# Fitting a minibinder to a helix and strand surface of an alpha/beta hydrolase

The site on this alpha/beta hydrolase, from candidate phyla bacteria, poses a mixed chemical problem. Aromatic and aliphatic side chains need nonpolar cover, while nearby glutamates and strand backbone need water or polar partners. All structures and binding effects described here are computed rather than observed.

Target sequence: MKSIIIIHGIGGYAGIHWQGWLADELEKLDYNVLMPEMPEADNPDRSEWLSTIKNLLKNVELKDLIIVGHSLGVTTALDFIEQSDQRINGLVSVSGFAEDYGAELNGEFLKQKNLDFKKIRDNLSWLQYYMEMTIPMLPKKP

Starting binder, 73 residues: MRVRVPVPGDDSYRLLIFYGDDFVEVLSVIASPDGRVFTVEADPDEDRDSIVVLLLQNERGELFLVRIRFEVQ

Here is the predicted structure of the unmutated complex.
Amino acid sequence: MKSIIIIHGIGGYAGIHWQGWLADELEKLDYNVLMPEMPEADNPDRSEWLSTIKNLLKNVELKDLIIVGHSLGVTTALDFIEQSDQRINGLVSVSGFAEDYGAELNGEFLKQKNLDFKKIRDNLSWLQYYMEMTIPMLPKKP
Amino acid sequence: MRVRVPVPGDDSYRLLIFYGDDFVEVLSVIASPDGRVFTVEADPDEDRDSIVVLLLQNERGELFLVRIRFEVQ
Repeated sequence: MKSIIIIHGIGGYAGIHWQGWLADELEKLDYNVLMPEMPEADNPDRSEWLSTIKNLLKNVELKDLIIVGHSLGVTTALDFIEQSDQRINGLVSVSGFAEDYGAELNGEFLKQKNLDFKKIRDNLSWLQYYMEMTIPMLPKKP
Repeated sequence: MRVRVPVPGDDSYRLLIFYGDDFVEVLSVIASPDGRVFTVEADPDEDRDSIVVLLLQNERGELFLVRIRFEVQ
């Protein structure tokens, strides 16, 4: 069974913005979608977020799991993948640590624990960053 | 409004799904024959920021997400 977990970021909630729509559409494509409400989203604790994911995923077939992380949700995903004894299928990193301007959201949070990126890459079949485009909607002068 | 979205790298992608939020109507999403460029025709609100998301997949099943933000100035 193909599972997708969608992890929101700091100050977010399950289904915020496009994430709820994405979950609904992926379910139409026969994915088992998990979209947890992360604890204390306005004042997150890195280990508490990791524990939430570990508990939710304990019965999920990890080799078939895709993780979609937004912002701080990417950091939680990386923690999970690093500590996993099994390979995860894939990760989609949305505004996460390795985008074009790096991890901008919580520098102190990211400094709390070093990540072993070699182990993370070895525990993934694939890693994708998202592409963001901004189209300015300029008002036309009267 | 028409937005041209070239995917990076050498992979060909297909469109799995697309999404427009409450402040944009997506009229079409058309892939080039080689699956490397996606043309999005959308009608965003003039008064509100809006977002279109594309979810693409290559031949290996790997997902690629594109987020297009229409930003009011």

Each step applies one or two swaps to the working design, the best binder so far.

## The helical face and the strand edge

Step 1 makes I17A in the binder's second strand. The starting design has no reliable docked position, so Ile17 has no assignable contacts. With I17A included, the binder is predicted to outbind the start by a wide margin, and it becomes the working design. Ala17 rests against target Trp21 and Glu25, suggesting that a methyl group lets the strand approach the helix where isoleucine is too bulky.

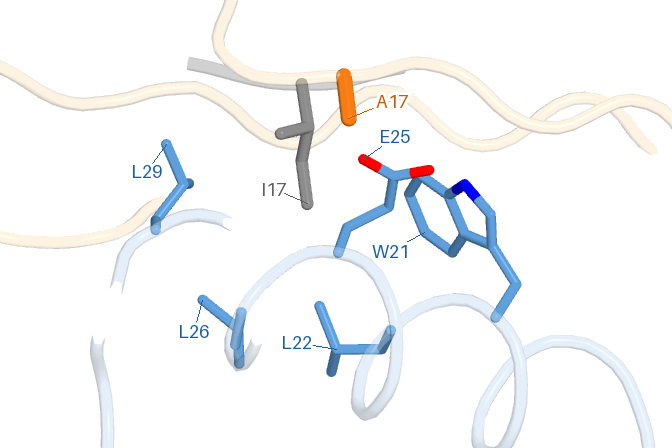
I17A is shown near target Trp21 and Glu25, with the old side chain gray, the new one orange and target residues blue. Only one of the repeated predictions is pictured each time, with dashes for its possible hydrogen bonds; the text counts only contacts that most of the models share.

Step 2 makes R67E in the sixth strand. Binder Arg67 hydrogen-bonds to target Tyr130, forms a salt bridge with Glu132 and pairs its backbone with Met131 and Met133. Carrying R67E, the binder is expected to attach more firmly, and the swap is kept. Glu67 retains the backbone pairing, lies against Tyr130 and hydrogen-bonds to target Trp18. That bond may outweigh the like charge now close to Glu132.

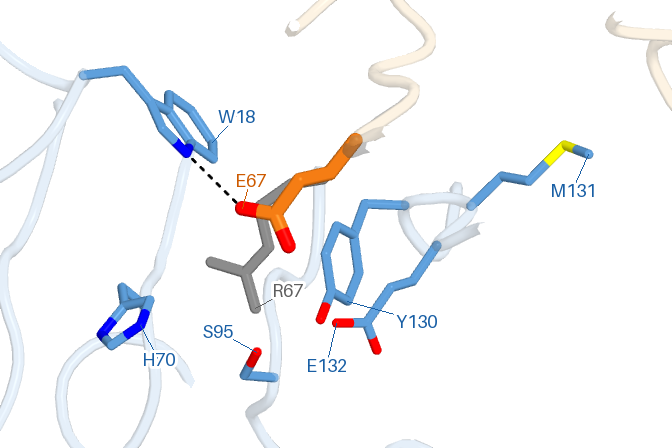
R67E is shown with target Trp18, Tyr130 and Glu132.

Step 3 makes F64L on the same strand, where binder Phe64 lies against target Gln128 and Met131. Set against the working design, the variant is indistinguishable in predicted binding and is not adopted. Leu64 only grazes these residues and Tyr129, so the ring's closer packing appears dispensable.

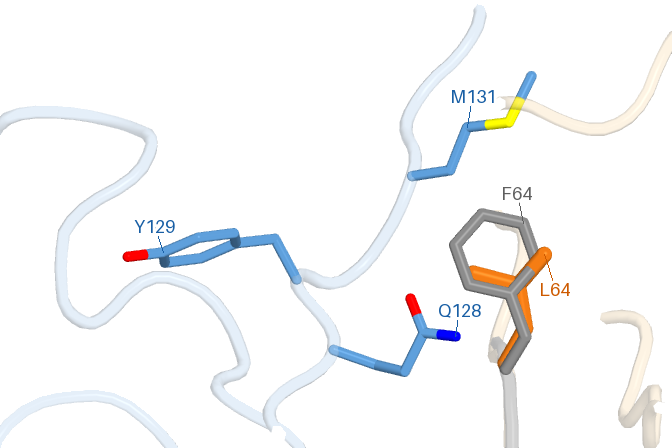
F64L is shown with target Gln128, Tyr129 and Met131.

Step 4 makes L16E+E62K. Binder Leu16 touches target Leu29, and binder Glu62 touches Trp126. If both are introduced, the computed verdict for binding is no change, and the working design stands. Both contacts persist, and Lys62 adds a hydrogen bond to target Gln128, although binder Ala17 loses Trp21 and Leu65 loses Val92. Either these effects offset one another or each matters little.

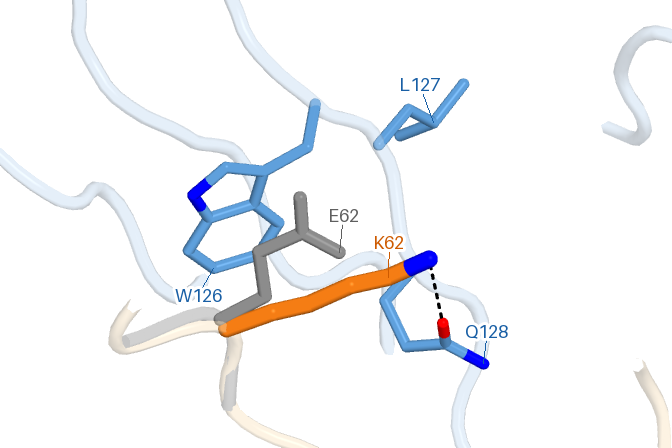
E62K is shown with target Trp126 and Gln128.

Step 5 makes Y19L+R69L. Binder Tyr19, in the second strand, covers target Trp18 and Trp21, while Arg69, in the sixth, pairs its backbone with Met133 and Ile135. The modelled interface is plausibly less stable, and the pair is dropped. Leu69 keeps the pairing and touches target Thr134, but Leu19 reaches only Trp21, and binder Phe18 loses its backbone hydrogen bond to that residue. Poorer tryptophan cover may be responsible, though neither swap is isolated here.

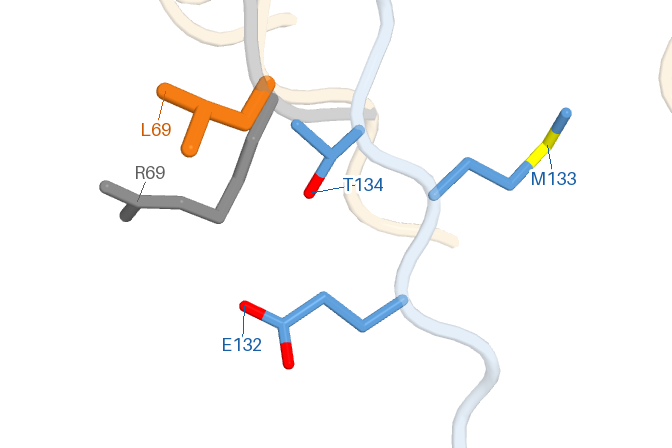
R69L is shown with target Glu132, Met133 and Thr134.

## The nonpolar patch and its rim

Step 6 makes L65T. Binder Leu65 nestles among target Trp18, Leu22 and Val92 and pairs its backbone with Met131. With L65T included, the binder is predicted to fall far short of the working design, and the swap is discarded. No dependable pose remains. Threonine probably underfills this patch and brings a hydroxyl into nonpolar surroundings.

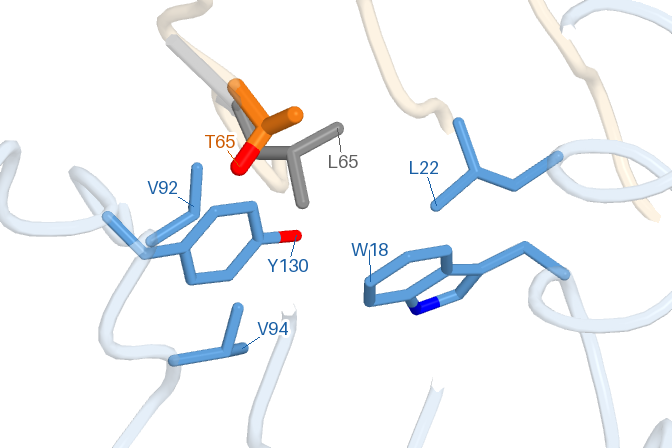
L65T is shown with target Trp18, Leu22 and Val92.

Step 7 makes G61S, where binder Gly61 brushes target Ile66 and Trp126. Carrying G61S, the binder is expected to attach with about equal firmness, so the working design is unchanged. Ser61 just reaches Trp126, while binder Gln73 gains target Leu138 and Leu55 loses Leu26. The position seems peripheral enough to accept a small side chain.

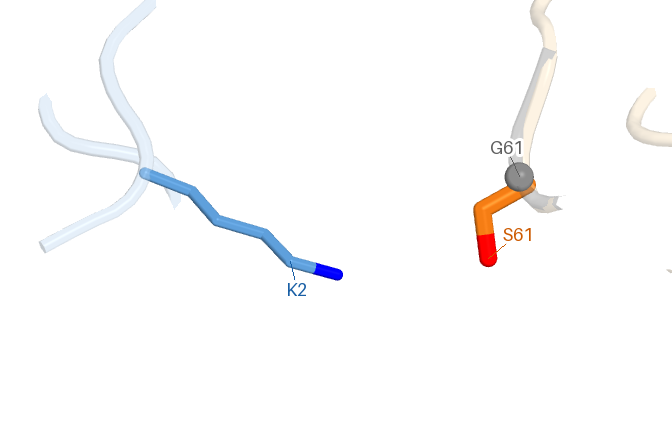
G61S is shown with target Lys2.

Step 8 makes L16F, replacing the binder leucine that touches target Leu29. Set against the working design, the variant is far inferior in predicted binding and is rejected. Phe16 contacts both Glu25 and Leu29 of the target, so lost local contact is not the explanation. Since glutamate was tolerated here in step 4, the rigid ring may be too bulky beside the helix.

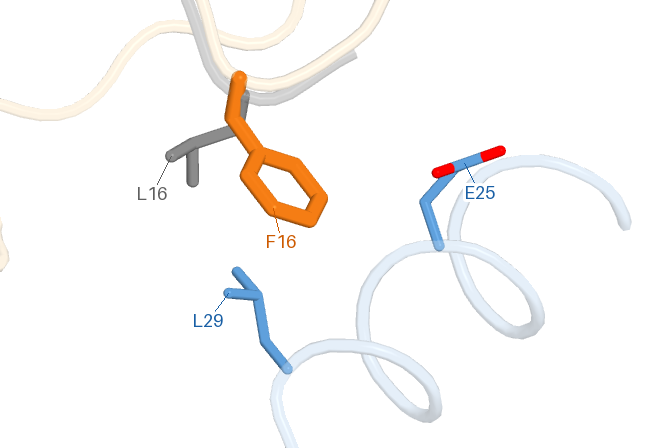
L16F is shown with target Glu25 and Leu29.

Step 9 makes Y19L+E46Q. Binder Tyr19 spans the target's Trp18 and Trp21, and loop residue Glu46 touches target Lys140. If the pair is introduced, the computed verdict for binding is impairment, and it is set aside. Gln46 still touches Lys140, but Leu19 again misses Trp18, and binder Phe18 again loses its bond to Trp21. The resemblance to step 5 points toward Y19L.

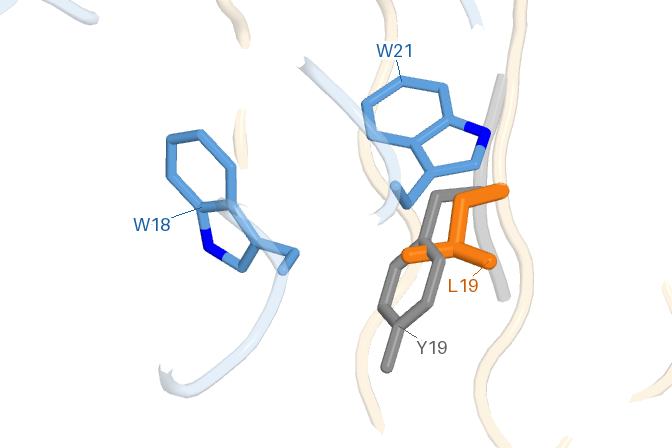
Y19L is shown with target Trp18 and Trp21.

Step 10 makes Y13H+L63V. Binder Tyr13, in a loop, hydrogen-bonds to target Gln128, and Leu63 sits against target Ile66. The modelled interface is plausibly far less stable, and neither swap is kept. His13 has no persistent target contact, and Val63 touches Val92 instead of Ile66. The lost hydrogen bond, the shorter aliphatic reach or both could account for the decline.

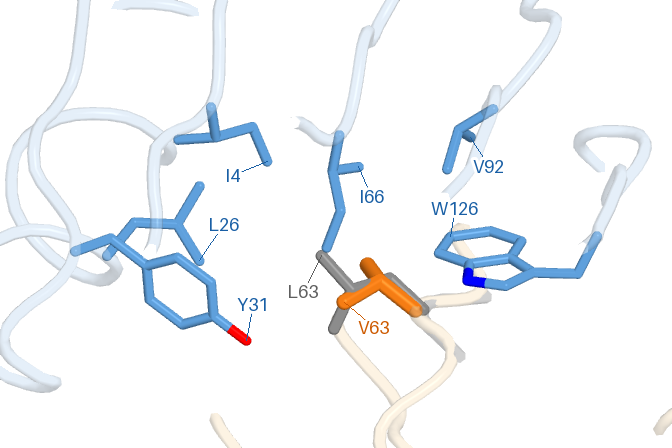
L63V is shown with target Ile66, Val92 and Trp126.

## Around the tryptophans

Step 11 makes F18Y+I51T. Binder Phe18 has a backbone hydrogen bond to target Trp21, while Ile51, in the fifth strand, makes no steady contact. With both included, the binder is predicted to outbind the working design and replaces it. Tyr18 keeps the bond, Thr51 grazes target Trp18, and binder Val5 regains a contact with Met131 lost in step 2. These small changes do not clearly explain the gain, and neither swap can take sole credit.

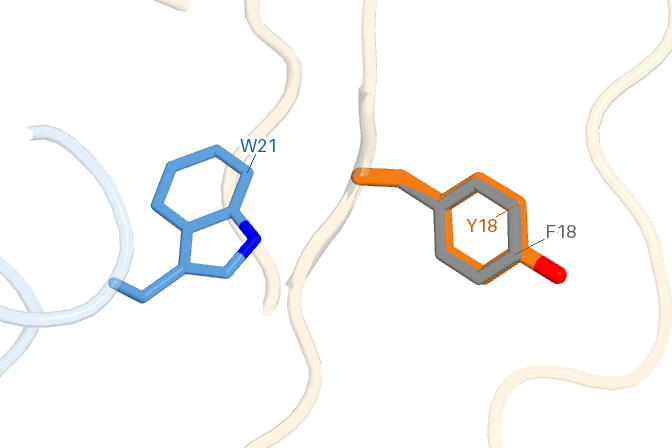
F18Y is shown with target Trp21.

Step 12 makes E62H. Binder Glu62 now both touches target Trp126 and hydrogen-bonds to Gln128. Carrying E62H, the binder is expected to attach about as firmly as before, and Glu62 stays. His62 keeps the Trp126 contact but not the bond, while binder Gln57 gains one to target Tyr31. The Gln128 bond from this position thus seems replaceable.

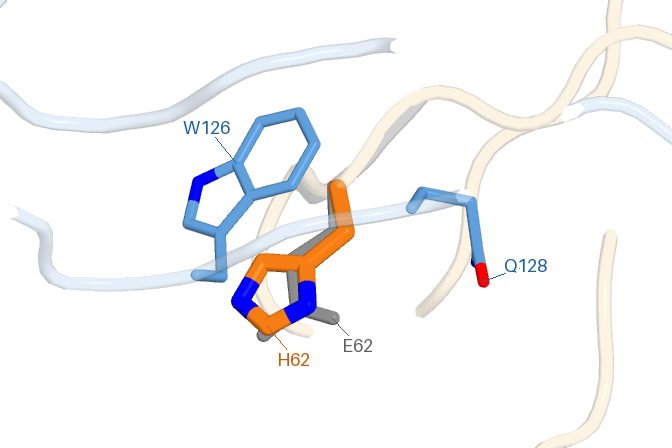
E62H is shown with target Trp126 and Gln128.

Step 13 makes Y19L alone, replacing the binder ring that covers target Trp18 and Trp21. Set against the working design, the variant is far inferior in predicted binding and is dropped. Leu19 touches both tryptophans this time, but binder Tyr18 loses its bond to Trp21 and Phe64 loses target Tyr130. Mere contact appears insufficient, and the broad tyrosine ring may help seat the whole strand.

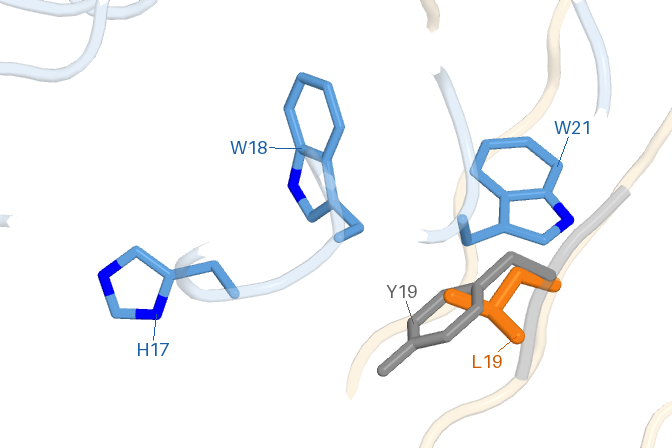
Y19L is shown with target His17, Trp18 and Trp21.

## Along the paired strands and their flanks

Step 14 makes R4F+F64T. Binder Arg4, in the first strand, skims target Met133, and Phe64 lies across Gln128, Tyr130 and Met131. If both are introduced, the computed verdict for binding is impairment, and the working design stands. Phe4 still only skims Met133, Thr64 retains just Gln128, and binder Val5 loses Met131. Since leucine was tolerated at 64, threonine may be too small or polar, but R4F could also contribute.

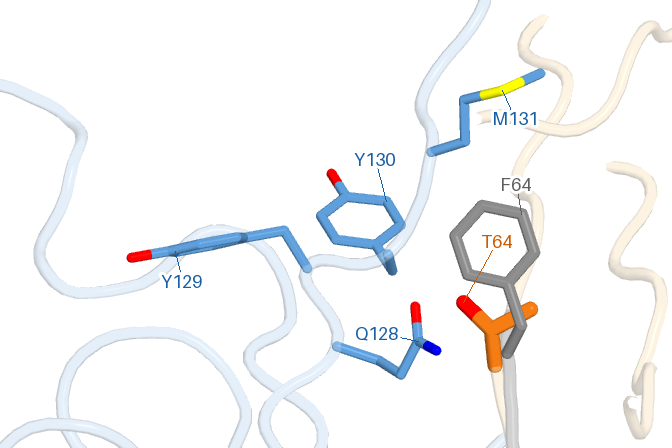
F64T is shown with target Gln128, Tyr130 and Met131.

Step 15 makes Y19Q+E46Q. Binder Tyr19 covers target Trp18 and Trp21, and Glu46 now lightly touches Met137. The modelled interface is plausibly less stable, so the pair is discarded. Gln46 makes only glancing contacts, Gln19 misses Trp18, and binder Tyr18 loses its bond to Trp21. Glutamine seems a poor substitute for the ring too, although E46Q is never tested alone.

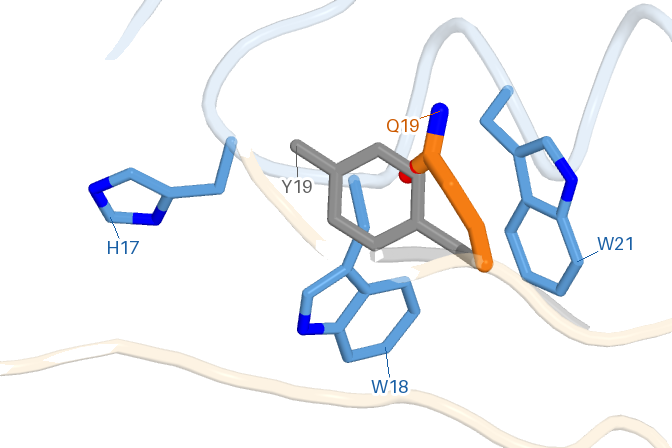
Y19Q is shown with target His17, Trp18 and Trp21.

Step 16 makes V53P+R69E. Binder Val53, in the fifth strand, touches target Trp18 and Trp21, and Arg69 now forms a salt bridge with Glu132. With both included, the binder is predicted to underperform the working design severely, and neither is kept. Pro53 retains its contacts, but binder Tyr19 loses Trp18. Glu69 keeps its backbone pairing while joining binder Glu67 near the target's negative Glu132. Repulsion, distortion of the strand by proline or both may be responsible.

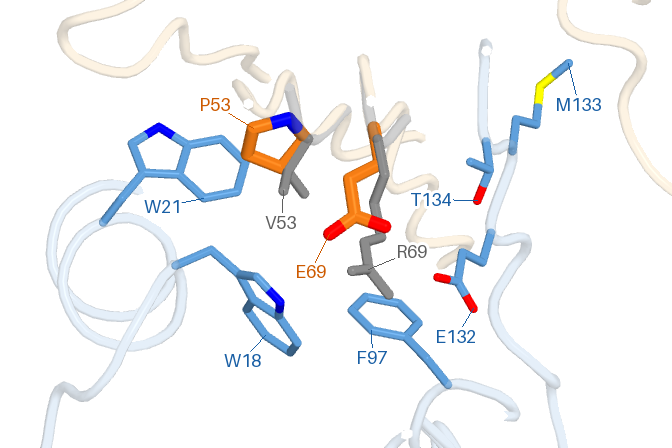
V53P+R69E is shown with target Trp18, Trp21 and Glu132.

Step 17 makes D45Y in a binder loop, where Asp45 grazes target Met137. Carrying D45Y, the binder is expected to attach with similar firmness, and the swap is not adopted. Tyr45 makes the same faint contact, so the ring probably finds little surface to cover.

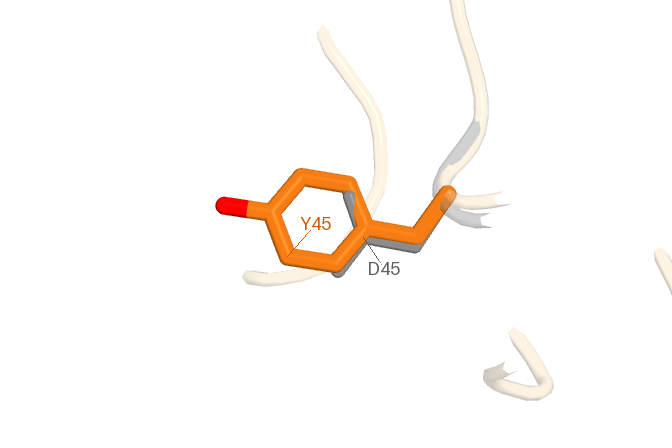
D45Y is shown with no target residue close enough to be drawn.

Step 18 makes L16P+E62W. Binder Leu16 touches target Leu29, and Glu62 contacts Trp126 and hydrogen-bonds to Gln128. Set against the working design, the variant is indistinguishable in predicted binding and is not adopted. Pro16 and Trp62 keep the packing, the Gln128 bond disappears, and binder Gln57 bonds to target Tyr31. Binder Tyr18 also loses its bond to Trp21, which suggests that this loss alone does not explain the results at position 19.

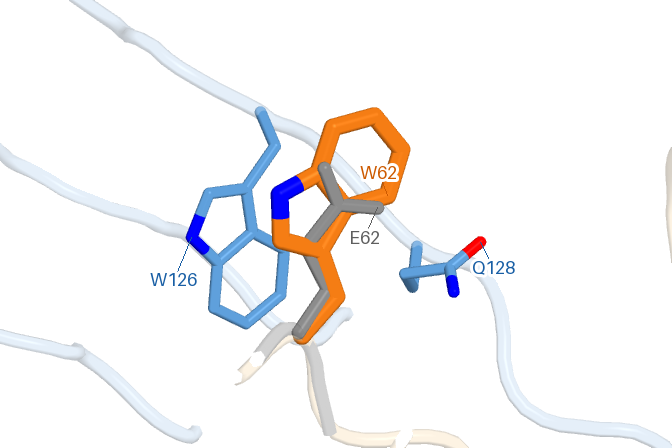
E62W is shown with target Trp126 and Gln128.

## The whole interface

The best design carries I17A+F18Y+I51T+R67E. It has a confidently modelled interface and is predicted to bind far better than the start.

Final binder: MRVRVPVPGDDSYRLLAYYGDDFVEVLSVIASPDGRVFTVEADPDEDRDSTVVLLLQNERGELFLVEIRFEVQ

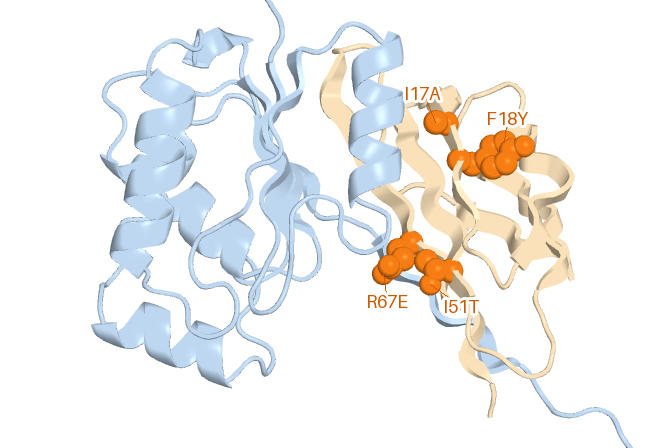
The final complex is shown with the target pale blue, the binder pale orange and the side chains that differ from the start as orange spheres.

The predictions favor a binder whose sixth strand pairs, through positions 65, 67, 69 and 71, with the target backbone from Met131 to Met137, while its side chains cover the adjoining helical face. The clearest binder preferences are a small alanine at 17 against target Trp21 and Glu25, tyrosine at 19 across target Trp18 and Trp21, and leucine at 65 among target Trp18, Leu22 and Val92. Glutamate is favored over arginine at 67, where it can hydrogen-bond to target Trp18.

Binder Tyr18 and Thr51 are supported only as a pair. Results from paired swaps also argue, less directly, for keeping binder Tyr13, Val53, Leu63, a positive Arg69 beside target Glu132, and a sizeable nonpolar residue at 64. Binder positions 45, 61 and 62 appear permissive. The predictions disfavor isoleucine at 17, an aromatic ring at 16, loss of the ring at 19, a small polar residue at 65, and proline at 53 combined with a negative charge at 69.